User: The target is a fibronectin type III domain-containing protein from Microbacteriaceae.

Target sequence: MGLTAETGGGSGEVLLRWTQNPEPDVVSYIVLRATTPGGSLTQIGTVSRLEVTQFQYVPFVDSQATVAYYRVRAVDSAGQEGPKSTEVCGAAPGFSC

Starting antibody Fv, numbered sequentially along each chain: VH: EVQLQQSGAELVKPGASVKLSCTASGFTIIAYSMHWVKQRPEKGLEWIGRIFPFQNLIKYDPKFQDKATITADTSSNTAYLQLSSLTSEDTAVYYCAGKVRNALDYWGQGTTLTVSS VL: DIQMTQSPASLSASVGETVTITCRASGNIKKDLAWYQQKQGKSPQLLVYNADNLEDGVPSRFSGSGSGTQYSLKINSLQPEDFGSYYCQHVFDLPWTFGGGTKLEIK

All structures and effects on binding here are computed from a model's view of the interface, not measured.

Are VH R50->H, VL F92->I and VL L94->A together predicted to be good or bad for binding?

Expert: Very bad: the model finds no reliable placement for this variant. In the starting baseline, VH R50 forms a salt bridge with target E13, VL L94 lies against target G9 and G10, and VL F92 only grazes the surface. Histidine is shorter than arginine and mostly neutral, so a lost bridge is plausible, but no swap is isolated.

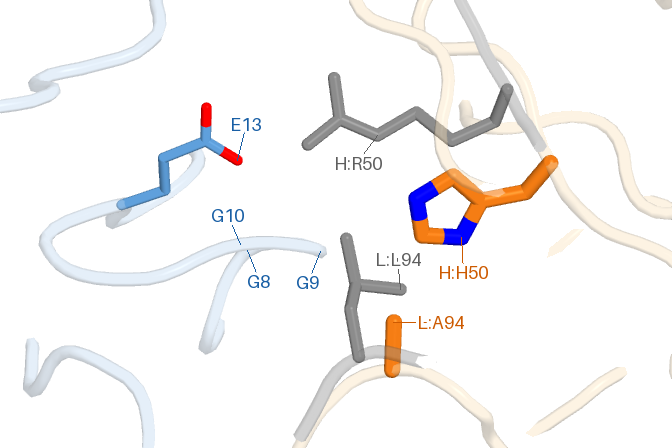
VH R50->H and VL L94->A near target G8, G9, G10 and E13, with old side chains gray, new ones orange and target residues blue. Only one of the repeated predictions is pictured each time, with dashes for its possible hydrogen bonds; the discussion ignores those that don't recur across predictions.

User: Does VL D32->Y improve predicted recognition of the target?

Expert: No, predicted recognition worsens sharply, with no dependable binding position. This CDR-L1 aspartate has no consistent target contact to lose, so the contacts don't explain the drop.

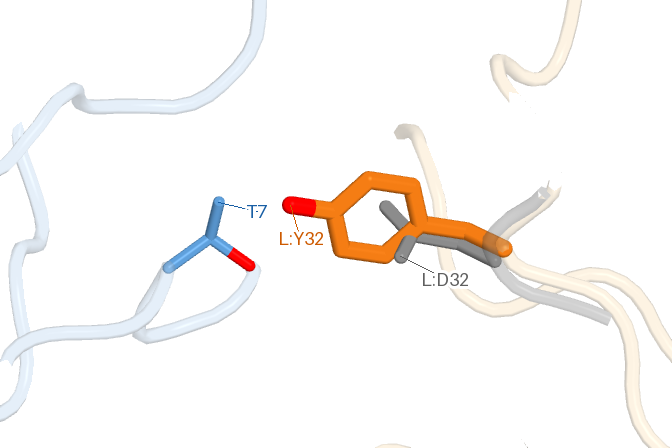
VL D32->Y near target T7, with the variant overlaid on the baseline's pose.

User: Is the VH L57->N variant expected to bind more strongly or more weakly than the baseline?

Expert: Much more weakly, by prediction, and its placement is uncertain. VH L57 in CDR-H2 rests against target V61. Polar asparagine is probably a poorer partner for that hydrophobic side chain.

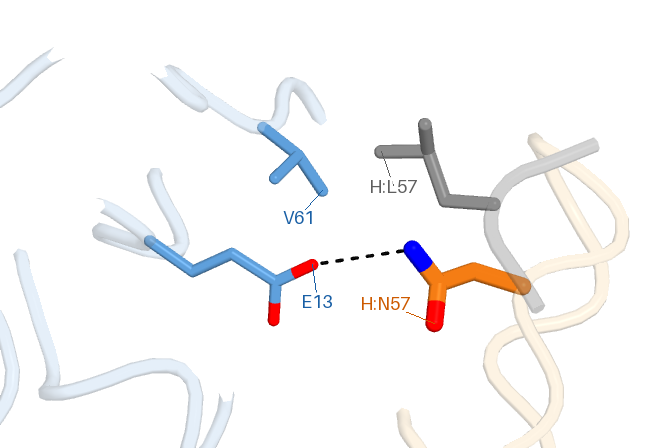
VH L57->N with target E13 and V61.

User: Is a variant with VH F52->Y, VH L57->T and VL K30->A predicted to be the better binder?

Expert: No, it is predicted far worse, again without a trustworthy arrangement. In the baseline, VH F52 covers target G8, L15 and V61, VH L57 shares V61, and VL K30 hydrogen-bonds to target S96. The swaps make the hydrophobic pair more polar and remove the lysine's donor group, and any of them could be responsible.

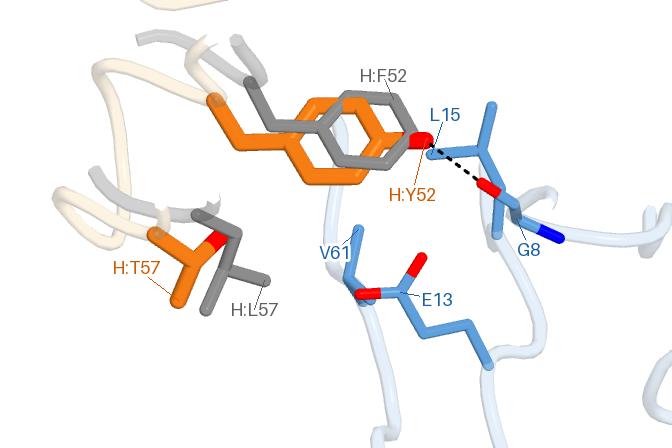
VH F52->Y and L57->T with target G8, E13, L15 and V61.

User: Does VH Y32->E compromise predicted binding?

Expert: No, it's a predicted improvement and becomes the baseline. The CDR-H1 tyrosine lies against target R17 and F55. Glutamate instead forms a salt bridge with R17, hydrogen-bonds to target Y57 and touches P59, so charge pairing likely helps. The binder also shifts: VH L57 gains target S63 and VH V100 gains F55, while VH F52 leaves G8 and VH F54 leaves P59.

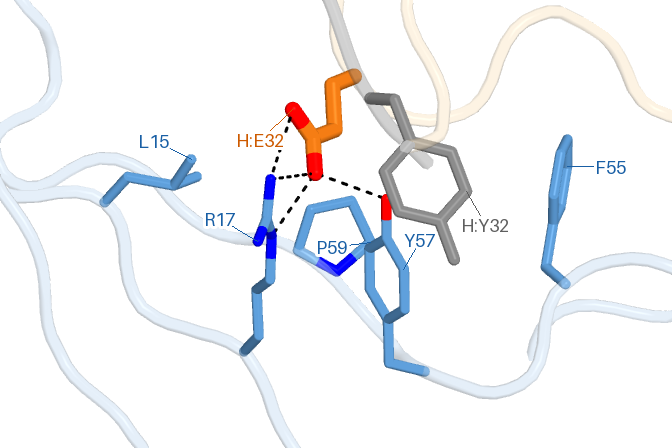
VH Y32->E among target L15, R17, F55, Y57 and P59.

User: Is VH F52->Q good or bad for modelled binding?

Expert: Bad, in the model. The phenylalanine sits against target V61, whereas glutamine finds no lasting partner. VH E32 also loses target P59, and VH L57 loses S63. This part of CDR-H2 seems to need a hydrophobic face.

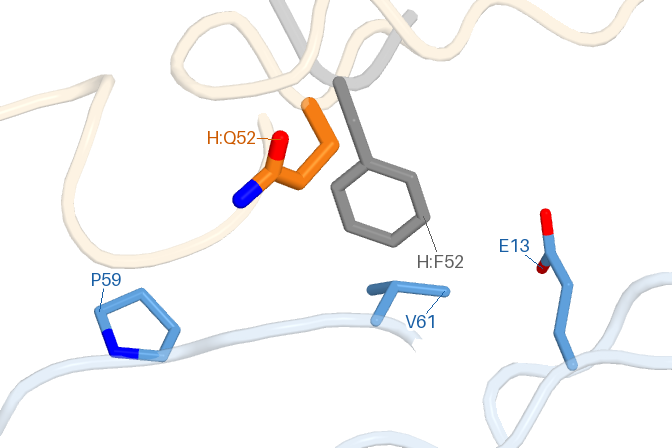
VH F52->Q with target E13, P59 and V61.

User: On this baseline, does VH L57->N improve predicted recognition?

Expert: No, predicted recognition worsens. Leucine contacts target V61 and S63; asparagine still touches V61 and hydrogen-bonds to E13 and S63. The binder moves, gaining a salt bridge from VH K99 to target E6 but parting VH V100 from target F55 and VL D93 from target P93. The new polar bonds may not repay the cost of shedding water and giving up hydrophobic contact.

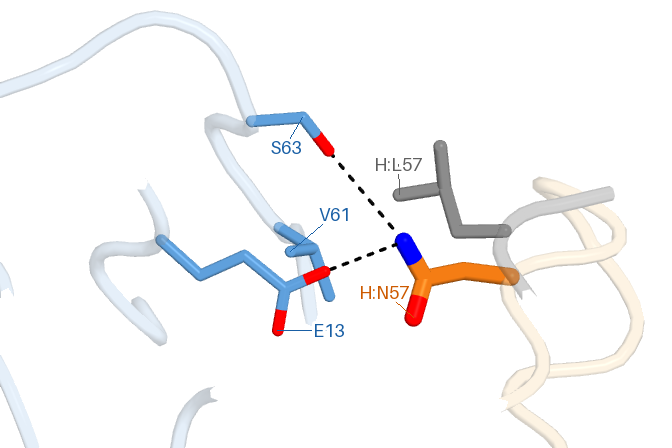
VH L57->N with target E13, V61 and S63.

User: Is VH R50->L predicted to make a stronger or weaker binder?

Expert: A far weaker one in the prediction, which settles on no clear binding mode. Leucine cannot replace this CDR-H2 arginine's salt bridge with target E13. With nothing else changed, that points to the charge pair as an anchor.

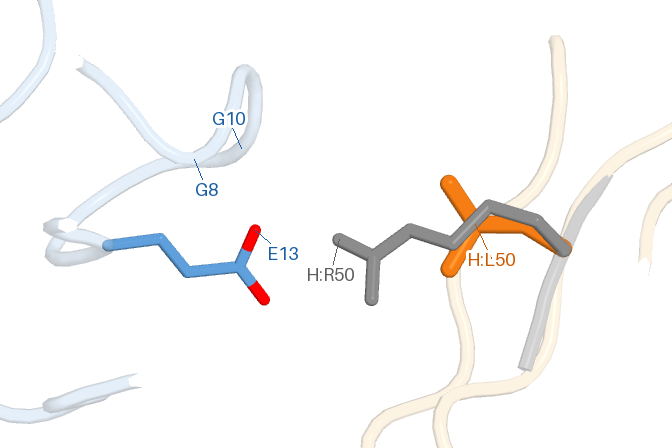
VH R50->L near target G8, G10 and E13, with the variant overlaid on the baseline's pose.

User: Is the VH R50->E variant predicted to be the better binder?

Expert: No, it is predicted far worse and cannot be placed reliably. Glutamate removes the same bridge and would face target E13 with a like charge. Every replacement so far gives up arginine's long, positive side chain, which is probably what this site needs.

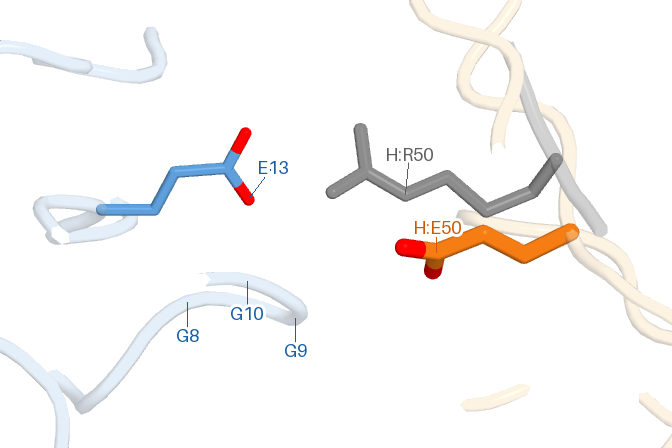
VH R50->E with target G8, G9, G10 and E13.

User: Do VH I30->L and VL D32->Y together compromise predicted binding?

Expert: No, they improve it in the model, and both enter the baseline. Their own contacts are faint: VH 30 goes from brushing target F55 to brushing L50 and P59, and the VL tyrosine just reaches target T7. Nearby in the heavy chain, VH F54 settles against target P59, F60 and V61, though VH E32 loses P59 and VH L57 loses S63. The gain may be indirect, and neither swap can claim it alone. VL D32->Y fares very badly on the starting design, so context matters.

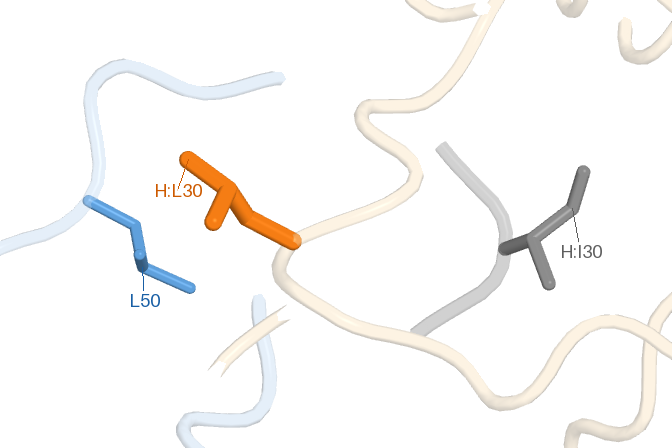
VH I30->L near target L50, with the previous binder overlaid on the variant's pose.

User: Good or bad for predicted binding: VH V100->I?

Expert: Neither; it is predicted about level, and the baseline keeps valine. This CDR-H3 position hydrogen-bonds to target R17 through its backbone, which either residue can do. Isoleucine's extra carbon reaches target F55, while target E6 trades its salt bridge with VH K99 for a hydrogen bond with VH N102. These changes may roughly cancel.

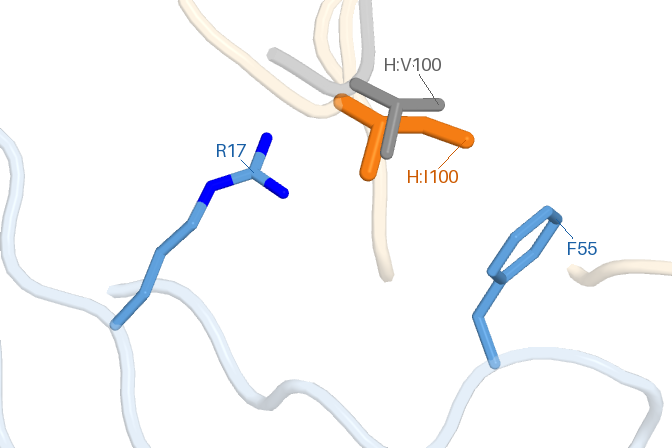
VH V100->I with target R17 and F55.

User: Do VH F27->H, VH V100->E and VL L94->R give better predicted recognition?

Expert: No, predicted recognition worsens. VH 27 moves from grazing target T53 to resting on Q54. VH E100 keeps the backbone bond to target R17 and touches F55, but forms no salt bridge. VL R94 keeps the backbone bond to target G9 without leucine's snug fit over G9 and G10. Despite gains elsewhere, VH F54 comes away from target P59, F60 and V61, a possible cause that can't be assigned to one swap.

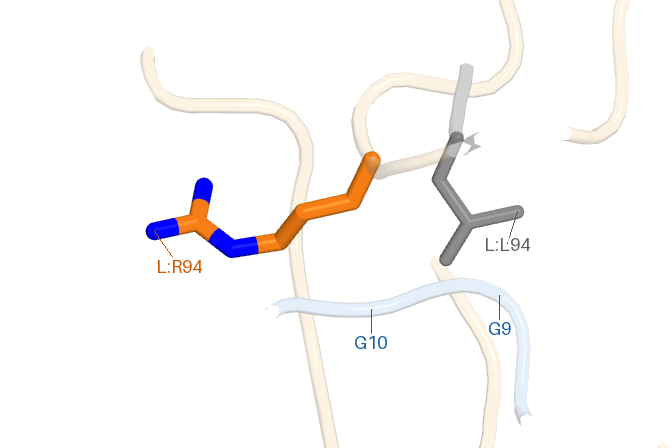
VL L94->R with target G9 and G10.

User: Is the VL L94->Y variant expected to be stronger or weaker than the baseline?

Expert: Weaker, as modelled. Tyrosine still covers target G9 and G10 and adds a hydrogen bond to E13, but this CDR-L3 position loses its backbone bond to G9. The binder shifts, and although VL W96 picks up G9, VH F54 loses target F60 and V61, and VH K99 loses its bridge to target E6. The ring may be too bulky to let the backbones pair.

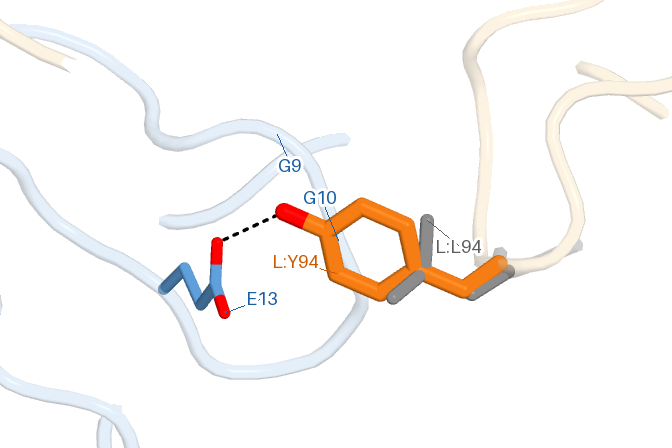
VL L94->Y near target G9, G10 and E13, with the previous binder overlaid on the variant's pose.

User: Is a variant with VH F54->V, VL F92->Y and VL L94->E predicted to be the better binder?

Expert: Yes, it is predicted better, and all three swaps carry forward. Where VL F92 only skims target T7 and G9, tyrosine nestles against T7 and P93 and hydrogen-bonds to the backbone of G94. VL E94 preserves the backbone bond to target G9, though its charge sits close to target E13. VH V54 gives up phenylalanine's hold on target P59, F60 and V61, only brushing V47 and P59. VL K30 also gains a bond to the backbone of target F95. The tyrosine is an appealing explanation, but it isn't tested alone.

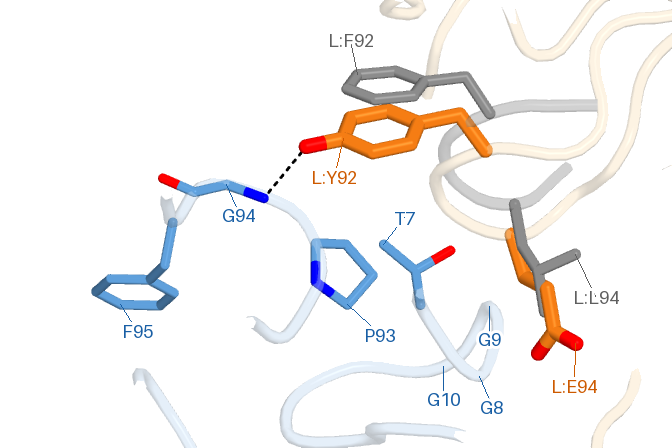
VL F92->Y and L94->E with target T7, G8, G9, G10, P93, G94 and F95.

User: Does VH V54->L compromise predicted binding?

Expert: No, it's a predicted improvement and joins the baseline. The longer leucine turns a glancing touch on target P59 into firm contact. CDR-H1 engages too: VH F27 meets target Q56, the VH T28 backbone hydrogen-bonds to it, and VH A31 meets P59, although VH F52 loses target L15. Better hydrophobic reach probably helps seat both loops.

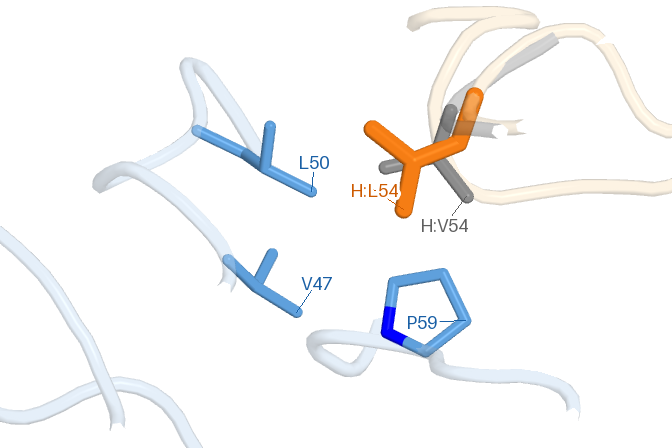
VH V54->L with target V47, L50 and P59.

User: Is VH G26->K predicted to be good or bad for binding?

Expert: Bad, by prediction, so glycine stays. It lightly touches target T53 and F55, while lysine holds no steady contact. VH F27 and T28 lose target Q56 and VH A31 loses P59, even as VH E32 and V100 gain target Y57. Glycine may allow a CDR-H1 shape that lysine disfavors.

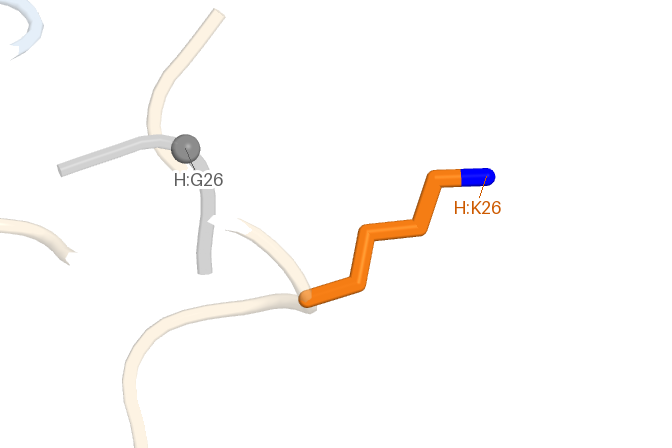
VH G26->K, with the previous binder overlaid on the variant's pose and no target residue close enough to draw.

User: Does the reversal VL Y32->D improve predicted recognition?

Expert: No; predicted recognition is essentially unaffected, and the baseline keeps tyrosine. The ring rests on target T7, which aspartate only grazes, and VH N102 loses its hydrogen bond to target E6. Neither contact seems essential in this setting.

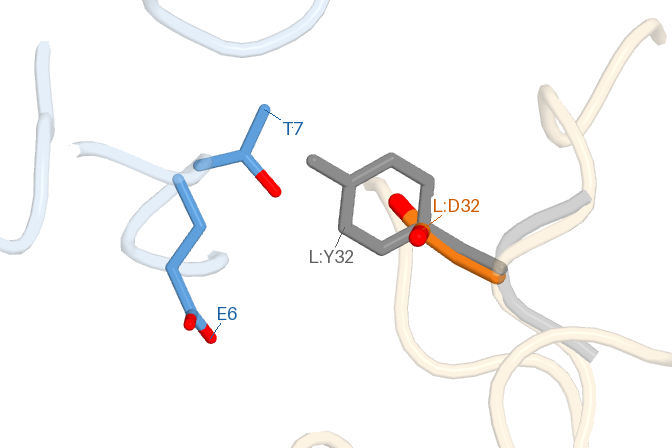
VL Y32->D with target E6 and T7.

User: Which design is best overall, and what does this target want?

Expert: The best carries VH I30->L, Y32->E and F54->L with VL D32->Y, F92->Y and L94->E. It is predicted to bind far better than the start, with a confidently modelled interface.

Its sequence: VH: EVQLQQSGAELVKPGASVKLSCTASGFTILAESMHWVKQRPEKGLEWIGRIFPLQNLIKYDPKFQDKATITADTSSNTAYLQLSSLTSEDTAVYYCAGKVRNALDYWGQGTTLTVSS VL: DIQMTQSPASLSASVGETVTITCRASGNIKKYLAWYQQKQGKSPQLLVYNADNLEDGVPSRFSGSGSGTQYSLKINSLQPEDFGSYYCQHVYDEPWTFGGGTKLEIK

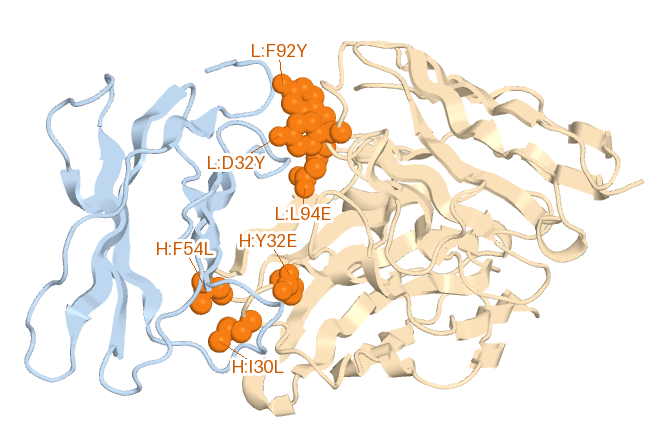
The final complex, with the target pale blue, the binder pale orange and side chains that differ from the start as orange spheres.

The predictions favor arginine at VH 50 opposite target E13, and hydrophobic side chains over target P59 and V61: phenylalanine at VH 52, leucine at VH 57, and leucine over valine at VH 54. They favor glutamate over tyrosine at VH 32, although in the final model it hydrogen-bonds to target Q56 instead of bridging to R17.

The favored design also keeps backbone bonds from VH V100 to target R17 and from VL 94 to target G9. Tyrosine at VL 92 fits against target T7, P93 and G94, though its own contribution is unresolved. There is some latitude at VL 32, and VH 100 accepts valine or isoleucine.

The predictions argue against replacing VH R50, putting polar amides at VH 52 or 57, and introducing lysine at VH 26 or tyrosine at VL 94, even where a swap adds hydrogen bonds.